A phenylalanine on a loop near the N terminus is the most distinctive residue of this site on ThiF, a bacterial thiamine biosynthesis protein. The binder is a nanobody, numbered sequentially along its chain. Every structure here is a computer model, and every effect on binding is calculated from those models rather than measured.

Target sequence: MMDGFDLNSALVCEGIIGDGCGGGRVFFVEDETLKTFDPLTKSSTLLLEGIVDALSVSKKACIITISTKSQEIKYDLSLLQQI

Starting nanobody: EVQLLESGGGLVQAGDSLRLSCAASGRTSSLYSIGWFRQAPGKEREFVAAIIFIGSLTYYADSVKGRFTISRDNAKNTVYLQMNSLKPEDTAIYYCAADSKSLFSLLLGDEPPDYWGQGTQVTVSS

In silico complex, binder last:
């Protein structure tokens, strides 16, 4: 179904409009880096580097959670820093 | 490697519709996105629309929003551009492009796409 064009959907999530921070933006991990894409400005912003062996990324309210092989990383969009 | 083949171009009148197809073959499982660019005579190539395969996220240039729709058929490894309410200023060679390096590189414009099709001519007469 999506197999011809889908490499790893677990490393991308969309911000729900009205759920804290980052509504309408896309959050993703590529090149060991957490990034966000703003479709209104068509620009991307680096949020956090050094994310080795990321398995998934999710967002709830202002908190991005990234699971890796060795740990769980949390990033606060309101503070713009890892917590 | 990936090959992209466009089809569906032609000569139409203002207000008409056309559907372009981009058939992808080869190592298509590595692609993050497919999109459309266009180049009118004497102008630089410009972004038209893109689909990011994760979540079927779609993006459009302001000049085509509400008139053009990008979609895909995974079973056929084909991306479509439905062009409605065509205007003479839509006249251009339309190119399919694909990227395998970065999810949003077709939209960011910071690197050239990895793969291009041969182009298909769309001519809209008044």
């Amino acid at each position: 179904m999506m197999d011809g064009f889908d490499l790893n959907s677990a490393l991308v999530c969309e911000g729900i409009i009205g759920d804290g921070c980052g509504g309408g933006r896309v959050f993703f991990v590529e090149d060991e880096t957490l990034k966000t894409f703003d479709p209104l400005t068509k620009s991307s912003t680096l949020l956090l580097e050094g994310i080795v062996d990321a398995l998934s990324v999710s967002k709830k309210a202002c908190i991005i959670t990234i699971s890796t092989k060795s740990q769980e990383i949390k990033y606060d969009l309101s503070l713009l820093q890892q917590i | 490697e990936v090959q992209l083949l466009e089809s569906g171009g032609g000569l139409v009148q203002a207000g008409d519709s056309l559907r372009l197809s981009c058939a992808a073959s080869g190592r298509t499982s590595s692609l993050y996105s497919i999109g459309w660019f266009r180049q009118a005579p004497g102008k630089e190539r410009e972004f038209v629309a893109a689909i990011i395969f994760i979540g079927s996220l779609t993006y459009y240039a302001d000049s085509v929003k509400g008139r053009f729709t990008i979609s895909r058929d995974n079973a056929k490894n084909t991306v479509y551009l439905q062009m409605n309410s065509l205007k003479p200023e839509d006249t251009a060679i339309y190119y399919c492009a694909a990227d395998s390096k970065s999810l949003f590189s077709l939209l960011l414009g910071d690197e050239p796409p990895d793969y291009w099709g041969q182009g298909t001519q769309v001519t809209v007469s008044s």

That phenylalanine, target Phe5, lies among the nanobody's Ile34 and Phe53 and its framework residues Ala24, Arg72 and Asn77. Elsewhere, CDR2 and CDR3 cover target strands bearing Val12, Val26, Phe28 and Phe37, along with the acidic Glu14 and Glu30. The starting nanobody is our first lead.

## Design 1: position 107

Leu107→Phe enlarges a CDR3 side chain that rests against target Phe37. Predicted affinity is lower, and the leucine stays. The model cannot place this variant with confidence, so it is only an inference that a rigid ring fits here less easily than leucine.

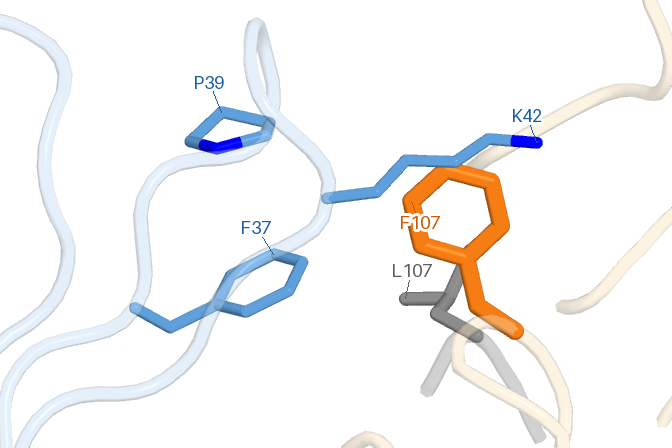
Leu107→Phe near target Phe37, Pro39 and Lys42, with the old side chain gray, the new one orange and target residues blue. In every panel, a dashed line is a polar contact in that particular model; the text counts only contacts that most of the models share.

## Design 2: CDR1 and CDR3

Ser29→Phe and Tyr32→Ser in CDR1 come with Ser102→Tyr and Pro112→Gly in CDR3. Ser29 grazes target Asp3, Gly4 and Asp6, Tyr32 leans on target Leu7, Ser102 just reaches target Glu30, and Pro112 has no consistent partner.

The calculation strongly disfavors the combination, and it is dropped. No reliable complex emerges. Crowding by the new rings or a looser CDR3 could be responsible, but the mutations cannot be separated.

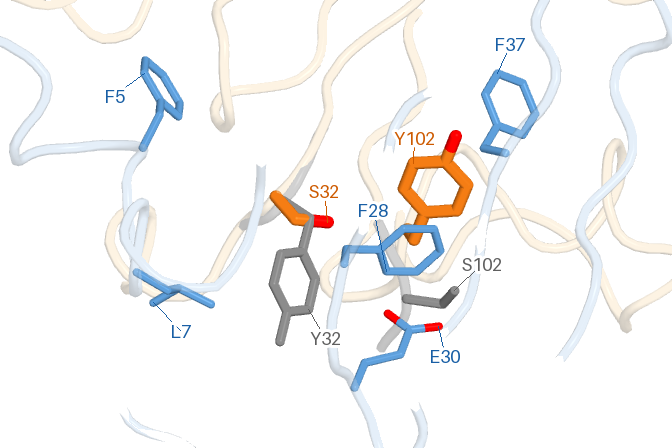
Ser102→Tyr and Tyr32→Ser overlaid on the lead's pose, with target Phe5, Leu7, Phe28 and Glu30.

## Design 3: charges in CDR2

Phe53→Arg and Ile54→Glu put charges into CDR2, alongside Ser102→Ala and Leu108→Phe in CDR3. Phe53 touches target Phe5, and Ile54 target Ser9 and Val12. Ser102 skims target Glu30, while Leu108 lies across target Phe37, Ser43 and Ser44.

This is a much poorer predicted binder, so the current lead stands. There is no trustworthy pose to inspect, though burying charges against nonpolar groups is a plausible cost.

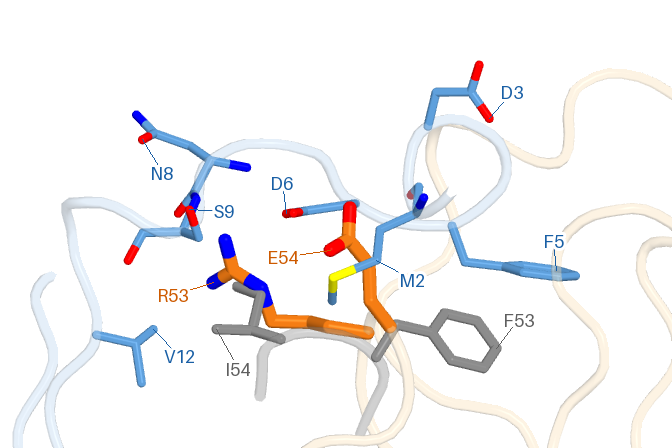
Ile54→Glu and Phe53→Arg overlaid on the lead's pose, near target Phe5, Ser9 and Val12.

## Design 4: redistributing aromatic rings

The mutations are Thr28→Glu, Tyr32→Trp, Phe104→Gly and Leu107→Trp. In CDR1, Thr28 brushes target Gly4 and Phe5, and Tyr32 meets target Leu7. In CDR3, Phe104 spans target Val26, Phe28 and Phe37, sharing the last with Leu107.

Predicted affinity decreases sharply, and none is kept. The binding mode is unresolved. Removing the Phe104 ring should leave a hydrophobic gap, although the other changes may contribute.

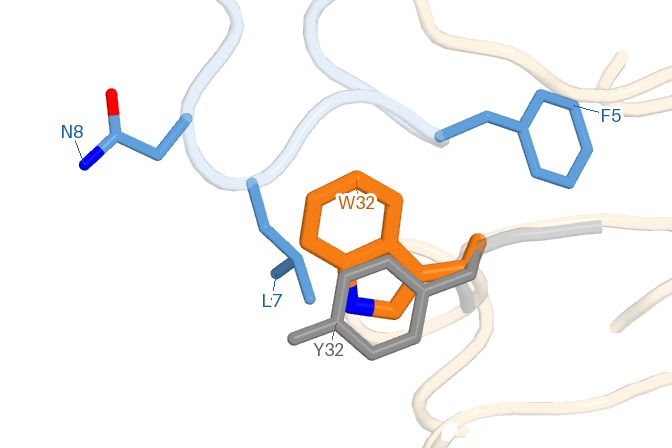
Tyr32→Trp superimposed on the lead's pose, beside target Phe5, Leu7 and Asn8.

## Design 5: position 59

Tyr59→Leu replaces the CDR2 ring lying against target Phe37 and Pro39. On its own, this is predicted to be severely damaging, and tyrosine remains. The variant finds no convincing placement. Aromatic rings pair well with both proline and phenylalanine, and leucine presumably cannot supply that flat face.

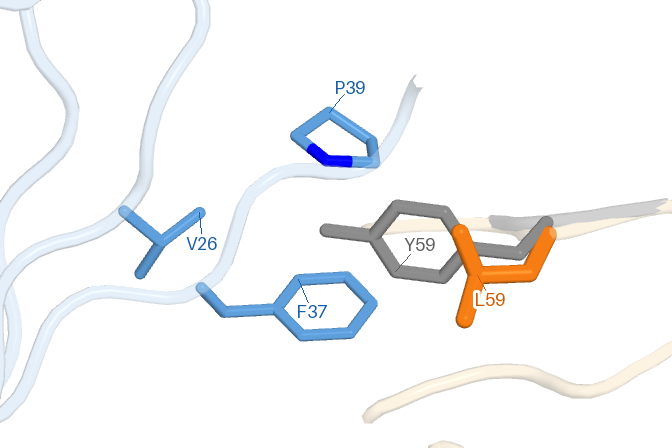
Tyr59→Leu overlaid on the lead's pose, with target Val26, Phe37 and Pro39.

## Design 6: position 54

Ile54 in CDR2 sits against target Ser9 and Val12, and Ile54→Ser makes it small and polar. Predicted affinity is far lower, so the lead keeps isoleucine. The new contacts are uncertain, but serine probably leaves the target valine poorly covered.

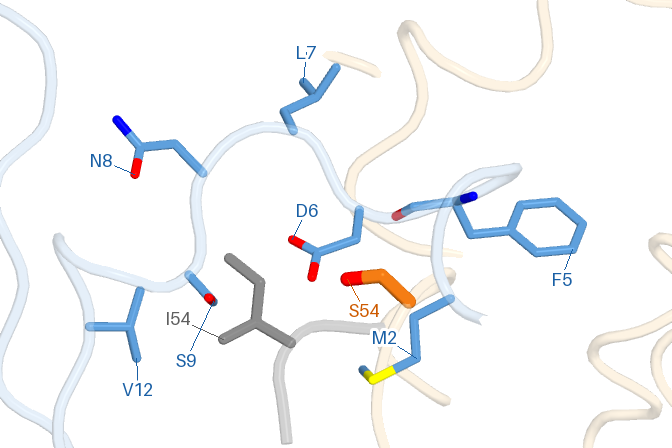
Ile54→Ser superimposed on the lead's pose, near target Asn8, Ser9 and Val12.

## Design 7: isoleucine at position 59

Tyr59→Ile puts a β-branched side chain where the tyrosine meets target Phe37 and Pro39. It is heavily disfavored by the calculation and set aside, with no dependable pose. Taken with the leucine result, this suggests that the position needs tyrosine's ring, reach or hydroxyl, beyond simple hydrophobicity.

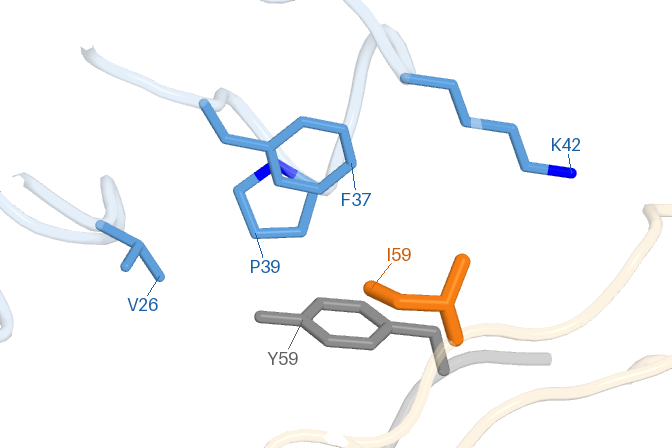
Tyr59→Ile with target Val26, Phe37, Pro39 and Lys42.

## Design 8: aspartate at position 107

Leu107→Asp exchanges the CDR3 leucine on target Phe37 for a carboxylate, with target Lys42 nearby. The result is a far poorer predicted binder, and the lead is unchanged. No pose is firm enough to show a salt bridge. Since phenylalanine is also disfavored, both leucine's shape and its nonpolar character seem to matter.

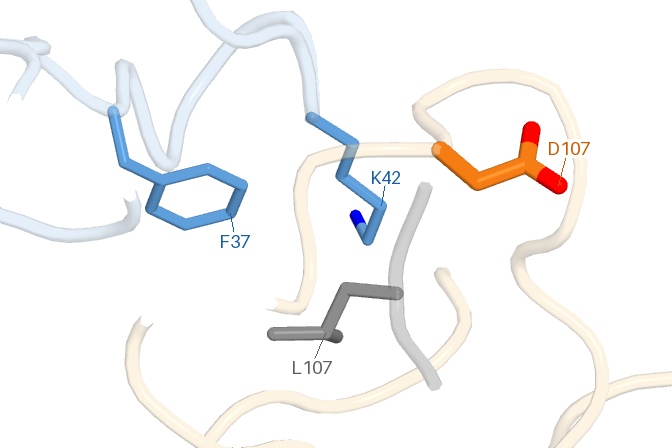
Leu107→Asp overlaid on the lead's pose, beside target Phe37 and Lys42.

## Design 9: position 32

Tyr32→Lys swaps the CDR1 ring on target Leu7 for a flexible, positively charged side chain. Predicted affinity increases, and this becomes the current lead. Lys32 forms a salt bridge with target Glu30 in place of the old packing. The target is acidic overall, and a complementary charge appears to be worth more here than the ring.

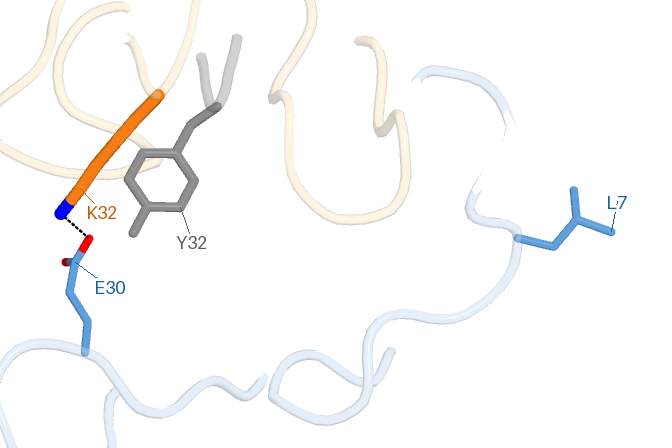
Tyr32→Lys with target Leu7 and Glu30.

## Design 10: position 26

Gly26→Asn adds a side chain at a CDR1 position with no persistent target contact. Predicted affinity is essentially unchanged, and the mutation is not carried forward. The asparagine finds no partner either, which probably explains the indifference.

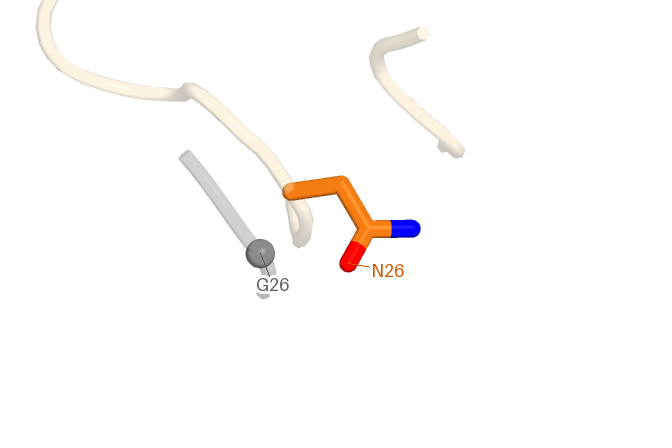
Gly26→Asn, with no target residue near enough to draw.

## Design 11: across the CDRs

Leu31→Val, Phe53→Ile, Ser56→Arg and Leu107→Asp arrive together. In the current lead's model, neither Leu31 nor Phe53 holds a steady contact, Ser56 grazes target Asp6, and Leu107 still meets target Phe37.

The set is predicted to be very damaging and is discarded, without a credible pose. Asp107, already strongly disfavored alone, may be explanation enough, which tells us little about the others.

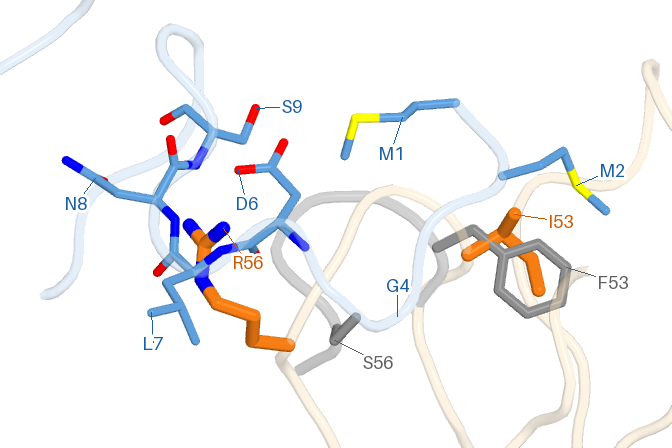
Phe53→Ile and Ser56→Arg overlaid on the lead's pose, near target Asp6, Leu7 and Ser9.

## Design 12: position 55

Gly55→Ala adds a methyl group where CDR2 lightly touches target Ser9. The change is predicted to be tolerated without benefit, so glycine stays. Ala55 has no lasting contact, suggesting that the original touch contributes little.

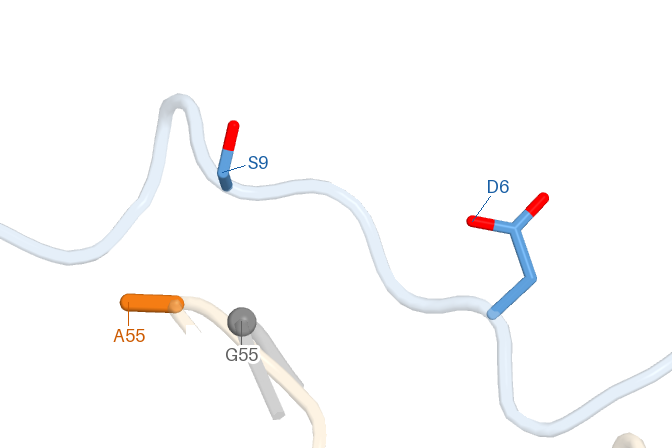
Gly55→Ala near target Asp6 and Ser9.

## Design 13: CDR2 and CDR3

Ser56→Gly and Leu57→Phe in CDR2 accompany Leu103→Ala and Gly109→Ser in CDR3. Ser56 skims target Asp6, and Leu57 now only brushes target Val12, Glu14 and Val26. Leu103 rests on target Phe28 and makes a backbone hydrogen bond to target Glu30, while Gly109 has no regular partner.

The calculation favors this design, and all four mutations join Lys32 in the current lead. Phe57 settles against the residues that leucine only brushed, and Ala103 keeps both the packing and the hydrogen bond. Gly56 grazes target Phe5, and Ser109 remains unengaged. Elsewhere, Lys32 gains a salt bridge to target Asp31, and Ile54 comes away from target Ser9. Fuller packing by Phe57 is an attractive explanation, but no design isolates it.

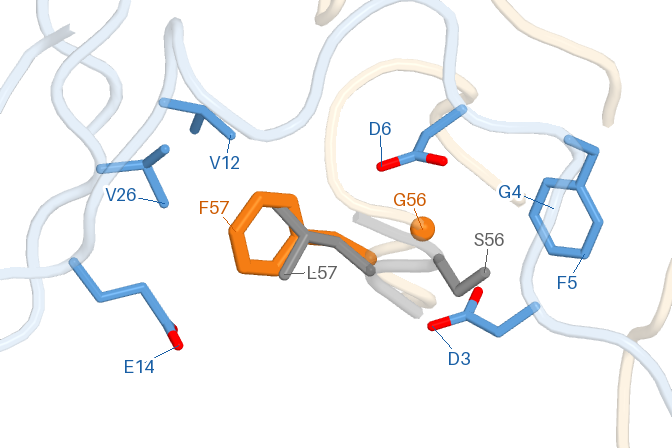
Leu57→Phe and Ser56→Gly with target Phe5, Asp6, Val12, Glu14 and Val26.

## Design 14: position 26 revisited

Gly26→Asn returns in the new background, where the glycine still lacks a steady partner. Predicted affinity stays about level, and the lead is retained. Asn26 does not engage the target. Target Phe5 trades contact with framework Asn74 for Val79, apparently to no net effect.

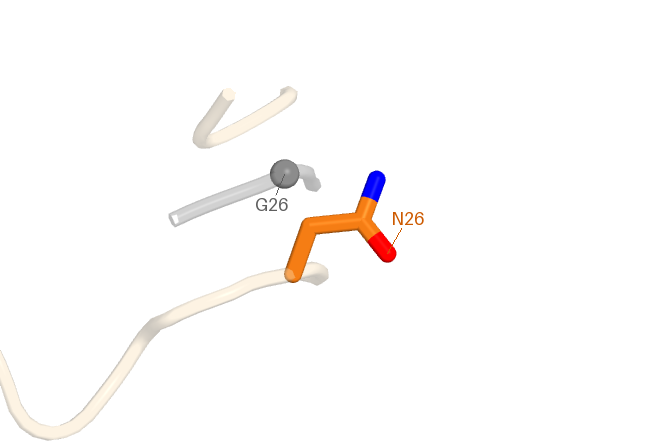
Gly26→Asn, with no target residue within drawing distance.

## Design 15: position 102

Ser102→Arg replaces a CDR3 serine that, in the current lead, hydrogen-bonds to target Glu30. Predicted affinity is higher, and arginine is carried forward.

Arg102 makes only glancing contact with that glutamate, so the local contacts do not explain the gain. In the framework, Asn77 and Val79 gain contact with target Phe5, while Asn74 shifts from it to target Leu7. That rearrangement, or longer-range attraction to the acidic target, might contribute.

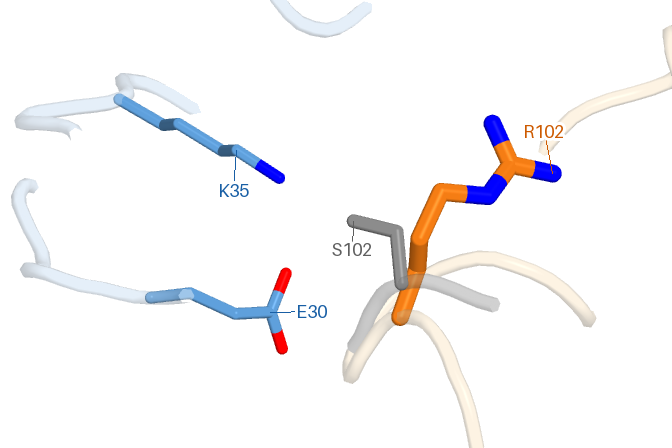
Ser102→Arg beside target Glu30 and Lys35.

## Design 16: CDR1 and position 108

Ser29→Phe, Lys32→Ser and Ile34→Thr are combined with Leu108→Glu. Ser29 now hydrogen-bonds to target Asp3 and, backbone to backbone, to target Gly4. Lys32 pairs with target Glu30 and Asp31, Ile34 touches target Phe5, and Leu108 covers target Phe37, Ser43 and Ser44.

Predicted affinity decreases steeply, leaving the lead in place. No pose can be trusted. The loss of the lysine's salt bridges and the added polarity beside the target's phenylalanines are both reasonable suspects.

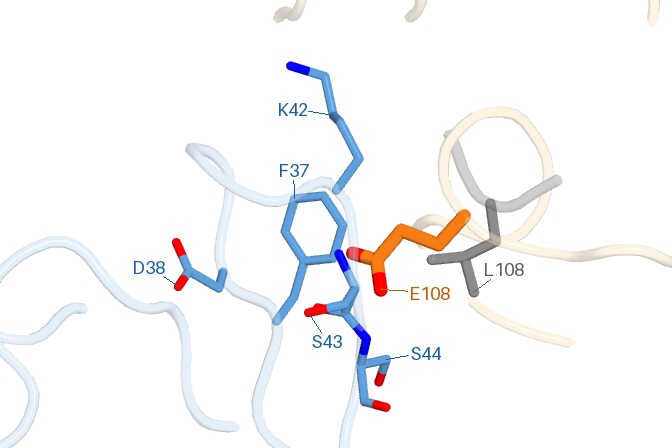
Leu108→Glu overlaid on the lead's pose, with target Phe37, Lys42, Ser43 and Ser44.

## What the predictions favor

Design 15 is the best overall, a far better predicted binder than the start, with a confidently modelled interface. It carries Tyr32→Lys, Ser56→Gly, Leu57→Phe, Ser102→Arg, Leu103→Ala and Gly109→Ser.

Final nanobody: EVQLLESGGGLVQAGDSLRLSCAASGRTSSLKSIGWFRQAPGKEREFVAAIIFIGGFTYYADSVKGRFTISRDNAKNTVYLQMNSLKPEDTAIYYCAADSKRAFSLLLSDEPPDYWGQGTQVTVSS

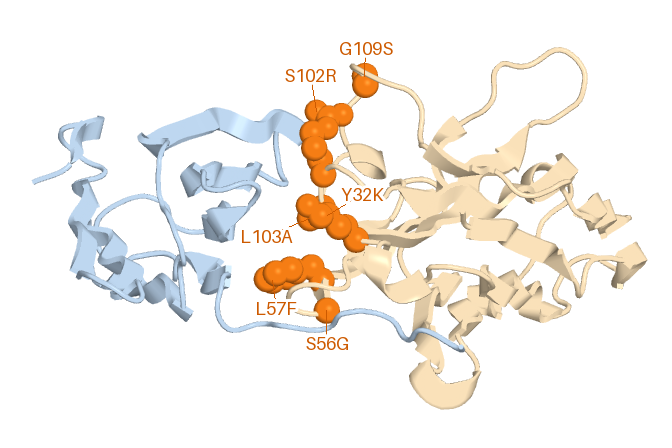
The final complex, with the target pale blue, the binder pale orange and side chains that differ from the start as orange spheres.

The predictions favor well-fitted nonpolar cover over the target's strands. Around target Phe37, that means binder Tyr59, Phe104, Leu107 and Leu108, and over target Val12, binder Ile54 and Phe57. Single mutations support tyrosine at 59, leucine at 107 and isoleucine at 54, whereas the others rest on contacts and combined changes.

In the final model, target Phe5 is enclosed by binder Ala24, Thr28, Ile34, Phe53, Asn77 and Val79, and target Leu7 by binder Phe53, Arg72 and Asn74, so the framework belongs to the interface. The binder's small Ser29 and Gly55 hydrogen-bond to the same loop.

Near target Glu30 and Asp31, the calculation favors positive charge: lysine at binder position 32 and, for less obvious reasons, arginine at 102. Alanine suffices for the backbone hydrogen bond from 103, and the changes tried at 26 and 55 offer nothing. The predictions argue against leucine or isoleucine at 59, a small polar residue at 54, phenylalanine or aspartate at 107 and, more tentatively, stripping the ring from 104 or putting charges into the hydrophobic contacts.